# Fitting a helical minibinder to an OmpR/PhoB-type domain

The surface this binder covers is a patch of short strands and adjoining loops, mostly near the C-terminus of an OmpR/PhoB-type domain-containing protein from Massilia. It offers hydrophobic side chains, exposed backbone and a few charges.

Target: MMGTMTRDERAGYTLSFADFDIEPRLRRLSRGGAVVRIGARAFDILWLLAEAPGQVLEHRYLLERAWAGRVVGEANLRVQIAALRRALDVEGVERYILNVPGRGYLLTAAVVRR

Starting binder, 73 residues: SREELERILAELEQNRRNLRRGIREFRRSVRRLRDQGGFEQKREEIRDSRRILRRNMSVINSEIIRTELLLAQ

Computed backbone of the complex, before any changes:
């Protein structure tokens, strides 16, 4: 939430890709209208990635934004990415969050703001 | 509405540009891995990543075409 709080939160908006909807105002992820439960850190990371689809977000950037400047190691990020991959898994194959070795992660989805 | 479709199209086109850039960064990272060593340990993961990137580029292209067709109606 911290790194993207400067967007227009009053109007509320949805970031959508495939069957998923991300609603930052409600801090909610859903698939086909059904709530998908993920932790607060996982949600913040997904939100960061979905605001910049196709862009590599560096490990350090994700750590700084999702943990509000707290000093945490990359293992914490890996735990959250694993949780996201399970939440976005379709038929046993996660298809959206890619590791860029030595750099960070990107979301490879056709994201549309609504 | 036509205005909404035009906005969606512009966003998809930006997504496509960004994904193209992301693919270049991914390729650069893989080259670095080959140079440093460790590529063999990640060979299958990299192959899977390339397949996923191509699939998602195809999805974006299809969504652009679909939106263009709707605008033409």

All structures and binding effects here come from computation, and none has been measured. Each mutant is made from, and compared with, the best design so far, which I call the working design.

## G22N + L33H

In helix 1, G22 grazes target G54, V56 and L106, and L33 brushes target P101. Given these replacements, the model expects greatly diminished binding. No reliable complex emerges. Asparagine may not fit where glycine did, though the histidine could also be responsible.

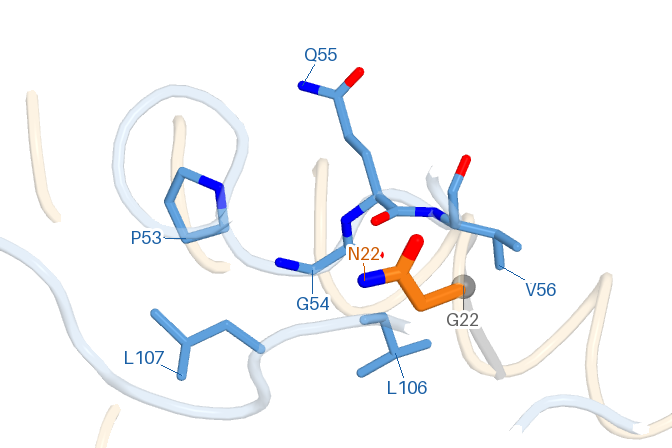
G22N laid onto the earlier pose near target G54, V56 and L106, with the old side chain gray, the new one orange and target residues blue. The close-ups each come from a single predicted structure, whose polar contacts are dashed; the text counts only contacts that most of the models share.

## L12A + N15Q

Earlier in helix 1, L12 rests on target V112, and N15 hydrogen-bonds to the backbone of target V111. The pair is likely a major setback. The binder's placement becomes uncertain, perhaps because alanine gives up hydrophobic contact and glutamine overshoots the backbone partner.

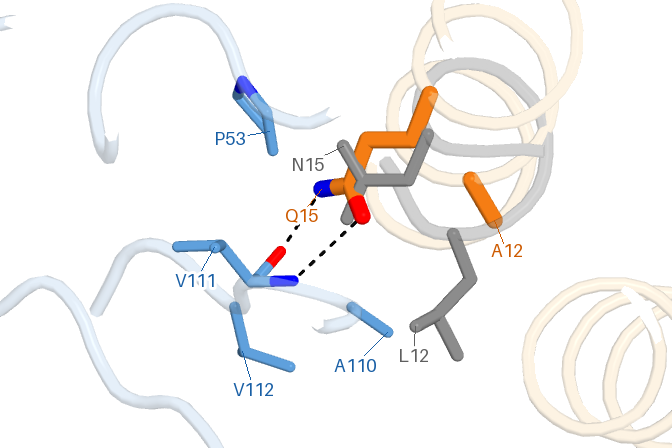
L12A and N15Q beside target V111 and V112.

## R7D + R32I

Both arginines are in helix 1: R7 hydrogen-bonds to the backbone of target R113, while R32 has no consistent partner. Against the working design, this mutant likely loses heavily on binding. It has no convincing docked position. One possible cause is that aspartate lacks arginine's reach and hydrogen-bond donors.

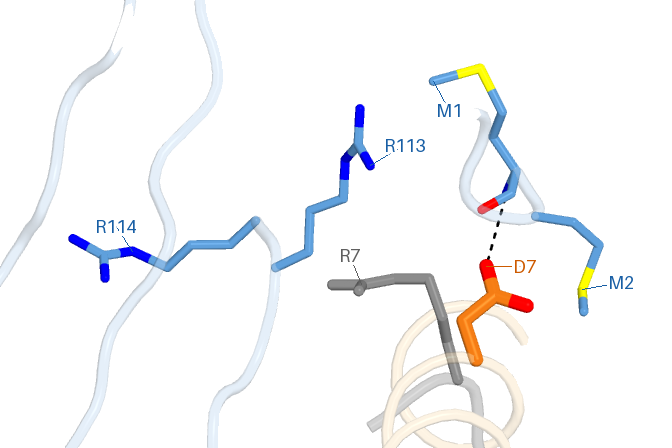
R7D near target R113 and R114.

## E11R + S29K

On helix 1, E11 lies against target R113 and bonds to its backbone, and S29 hydrogen-bonds to the backbone of target P101. With both replaced, the model expects much weaker binding. The interface is left undefined. Arginine may repel target R113, and lysine may be too long for the serine's place.

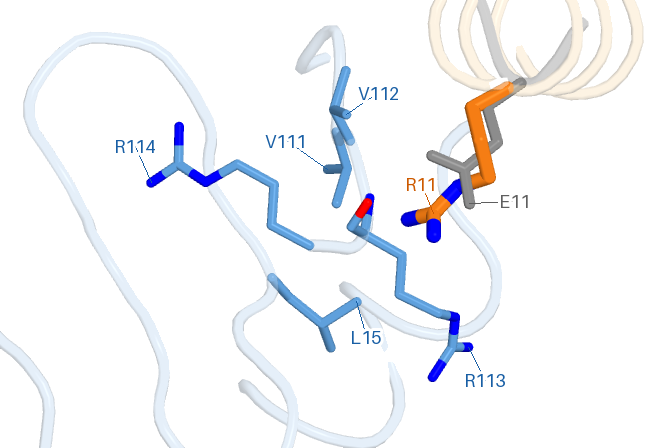
E11R laid onto the earlier pose, near target V112 and R113.

## S29L + I52W

S29 bonds to the backbone of target P101, while I52 in helix 2 sits on target R95 and L98. This is likely a large step backward. No dependable arrangement is found. Leucine cannot supply the hydroxyl's bond, and tryptophan may crowd the surface.

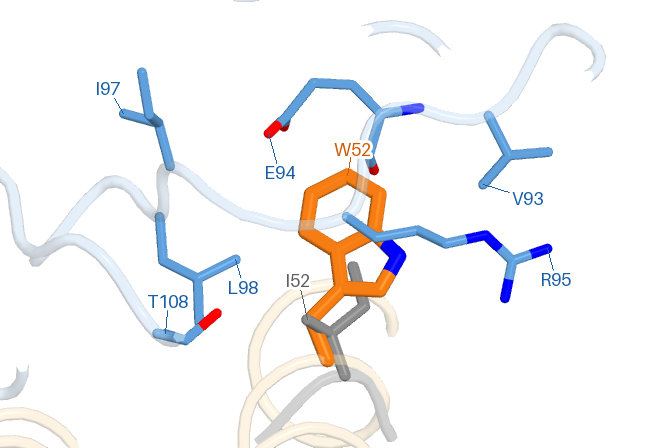
I52W laid onto the earlier pose, near target R95, L98 and T108.

## F26V + R32P

F26 in helix 1 covers target V100 and P101, and R32 makes no lasting contact. Compared with the working design, the mutant likely loses badly. The model cannot place it with confidence. Valine removes the ring's broad surface, and proline probably disrupts the helix.

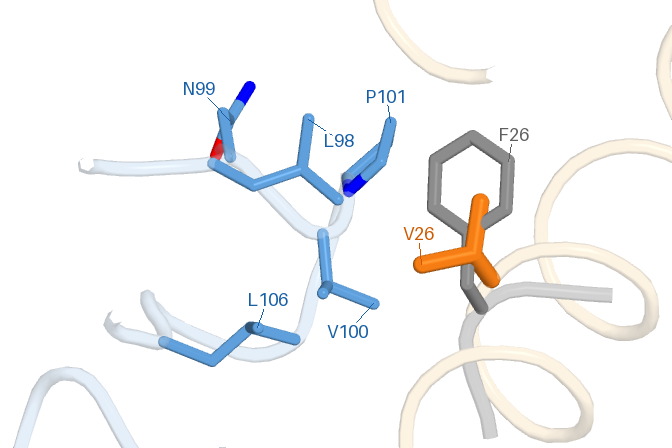
F26V beside target V100 and P101.

## E25V + R28E

In helix 1, E25 touches target V56 and forms a salt bridge with target R103, whereas R28 has no regular partner. Given this pair, the model expects improved binding, so it becomes the working design.

V25 nestles against target V56 and R103, and binder N15 picks up target P53. Nonpolar contact may be worth more here than an exposed salt bridge. E28 stays clear of the target, but its contribution cannot be separated out.

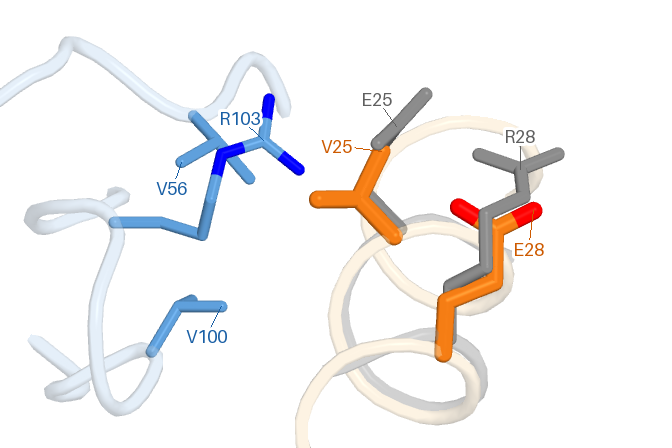
E25V and R28E with target V56, V100 and R103.

## F26L + K42R

F26 now leans on target V100, and K42 in helix 2 on target P101. These replacements are likely a severe setback. Conservative as both look, they yield no trustworthy complex. Each mutant lacking F26 has fared badly, which suggests the ring matters, though neither isolates it.

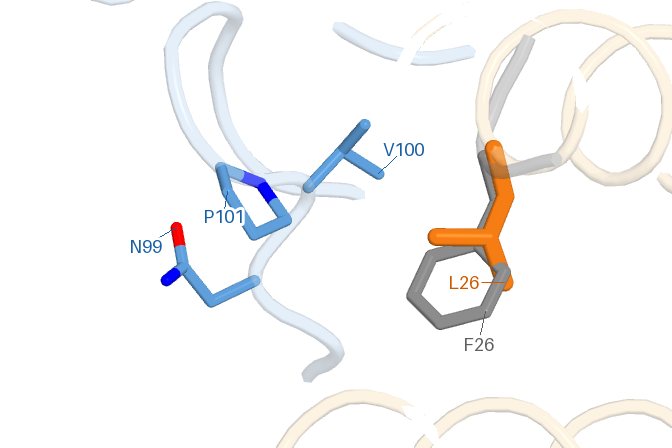
F26L near target N99, V100 and P101.

## S29N + I52A

S29 touches target P101 and bonds to its backbone, and I52 contacts target R95 and L98. Against the working design, this mutant likely loses by a wide margin.

N29 meets target V100 without the backbone bond, and A52 scarcely reaches its former partners. Binder S49 gains contact with target L98, but binder R7 loses its backbone bond and F26 leaves target V100, suggesting that the whole interface shifts.

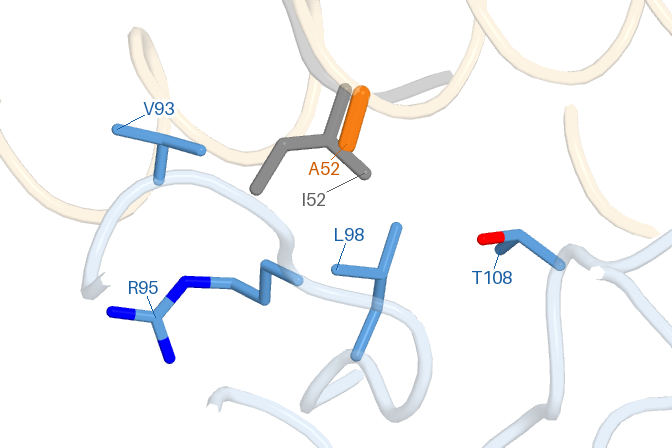
I52A with target R95, L98 and T108.

## Q36S + S49G

Q36 in helix 1 has no persistent contact, and S49 in helix 2 just brushes target L98. Here the model expects diminished binding. The contacts hardly change and do not explain it, although glycine may make the helix less stable.

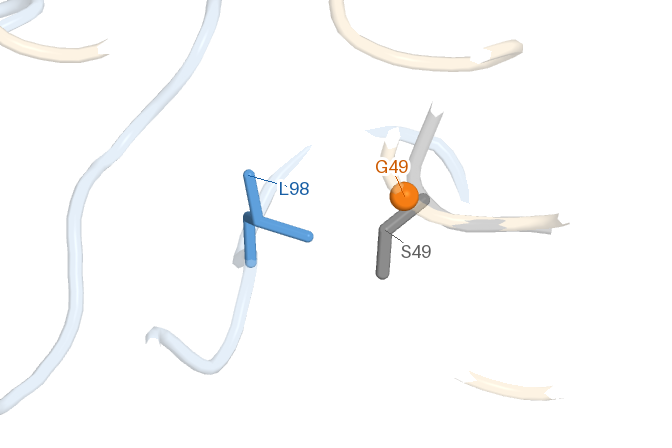
S49G beside target L98.

## E11Q + I46V

E11 lies along target R113 and bonds to its backbone, while I46 in helix 2 does not engage the target. The pair is likely an improvement, and both replacements are carried forward.

Q11 keeps the old interactions and adds target V112, and V46 remains unengaged. A neutral amide may suit this exposed strand better than a carboxylate, though an indirect effect of V46 is possible.

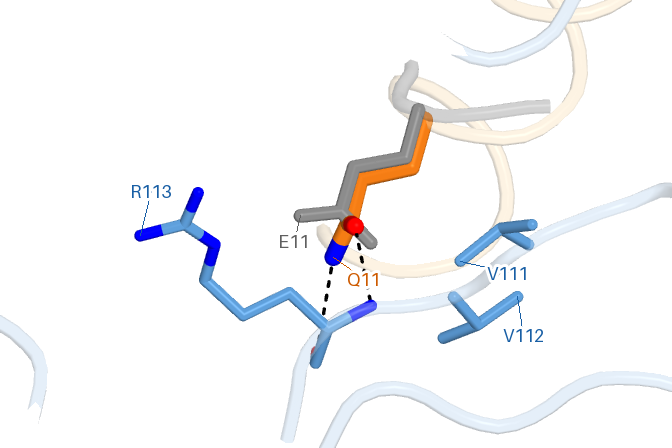
E11Q alongside target V111, V112 and R113.

## N15V + V25Q

N15 bonds to the backbone of target V111, and V25 rests on target V56. Relative to the working design, the mutant likely loses a great deal of binding. No clear binding mode remains. Valine's side chain cannot hydrogen-bond, and glutamine puts polarity back beside target V56, so either could be at fault.

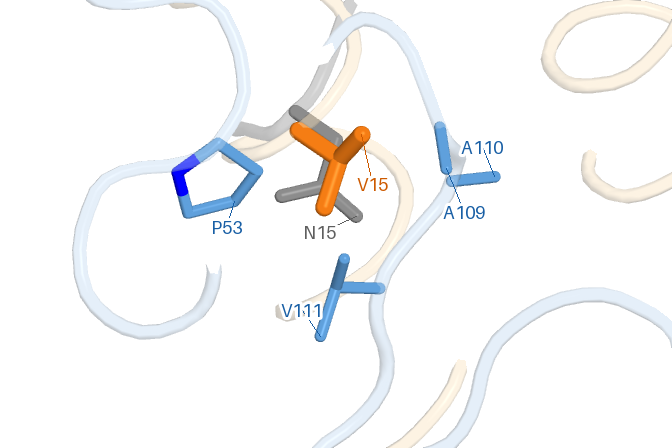
N15V laid onto the earlier pose, near target P53, A110 and V111.

## L19E + I60Q

L19 in helix 1 contacts target G54 and T108, and I60 in helix 2 contacts target A110. Given these replacements, predicted binding weakens. The contacts persist, and E19 even adds a hydrogen bond to target T108. That bond probably does not repay the cost of stripping water from polar side chains.

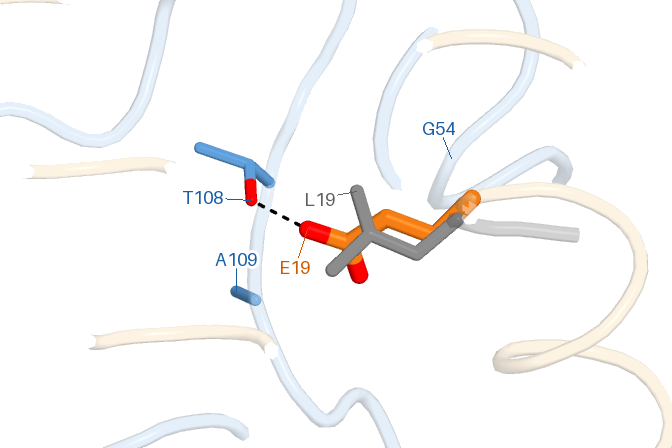
L19E with target G54, T108 and A109.

## V59R + E63M

Neither V59 nor E63, late in helix 2, holds a stable contact with the target. This mutant is likely an improvement and becomes the working design.

R59 forms a salt bridge with target E94, and M63 settles on target A110. Binder N15 also reaches A110, while binder L12 and L19 let go of target V112 and T108, respectively. Either replacement, or both, may help by extending the interface.

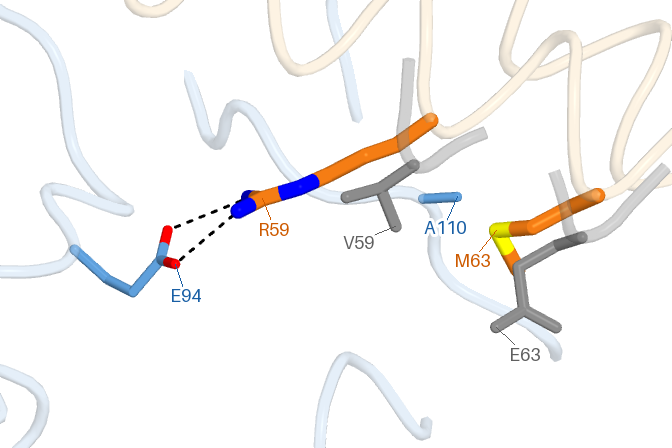
V59R and E63M with target E94 and A110.

## V25I + S49G

V25 sits against target V56 and R103, and S49 now rests on target L98. Against the working design, this mutant likely ties on binding, and it is not kept.

I25 holds the same partners. G49 only skims target L98, which binder I52 leaves and F26 picks up. Binder N18 gains a bond to the backbone of target P53, as binder L19 loses target G54. Gains around isoleucine may offset a cost from glycine.

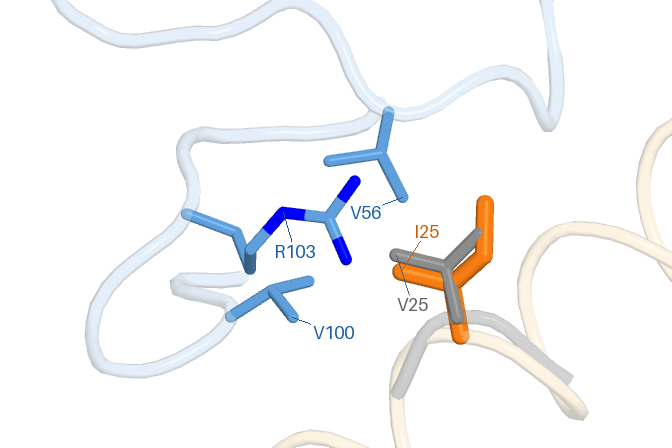
V25I near target V56, V100 and R103.

## L19E + S29M

L19 touches target G54, and S29 bonds to the backbone of target P101. With this pair, the model expects sharply reduced binding. E19 again bonds to target T108, while M29 lies on target V100 and P101 without the serine's bond. Added bulk seems a poor substitute for that bond, though glutamate probably shares the blame.

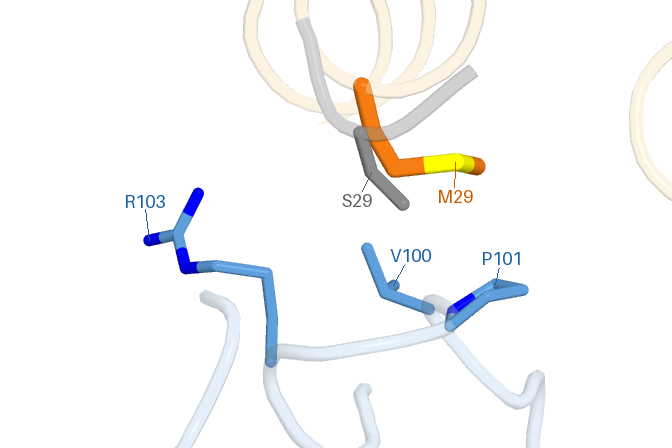
S29M beside target V100, P101 and R103.

## V25G + R59V

V25 contacts target V56 and R103, and R59 pairs with target E94. The mutant is likely a setback. G25 only grazes target V100 and R103, and V59 finds no partner, although binder F26 regains target P101. Lost packing and the lost salt bridge are both plausible causes.

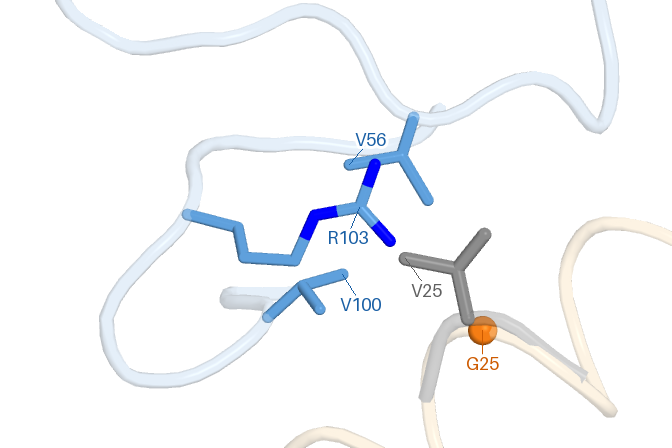
V25G with target V56, V100 and R103.

## What this target wants

The best design carries E11Q + E25V + R28E + I46V + V59R + E63M. Its interface is confidently modelled, and it is predicted to bind far better than the starting binder.

Final binder: SREELERILAQLEQNRRNLRRGIRVFRESVRRLRDQGGFEQKREEVRDSRRILRRNMSRINSMIIRTELLLAQ

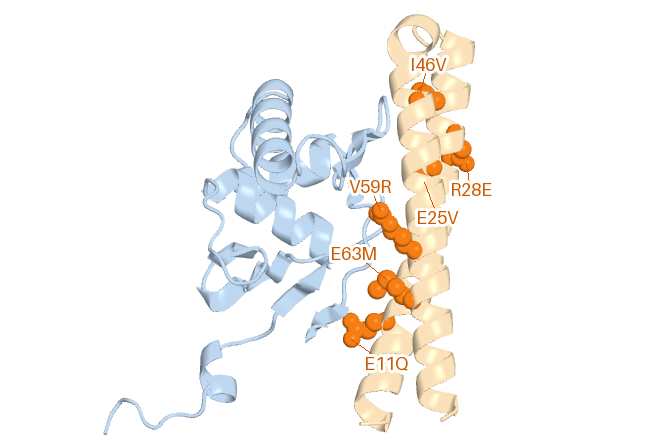
The whole final complex, with the target pale blue, the binder pale orange and side chains that differ from the start as orange spheres.

Because replacements came in pairs, each positional preference is an inference. On helix 1, the predictions favor neutral polar side chains sized to meet the target's backbone: Q11 at target R113, N15 at target V111 and S29 at target P101. Between them they favor hydrophobic residues, with L19 by target G54, valine or isoleucine at position 25 against target V56 and R103, and F26 on target V100.

On helix 2, they favor I52 over target R95 and L98, I60 and M63 on target A110, and a positive charge at position 59 facing target E94.

They disfavor enlarging binder S29, replacing N15, shrinking F26, putting glutamate at position 19, and introducing proline or, less consistently, glycine into a helix. Binder G22, which lies close to the target, is probably best left small.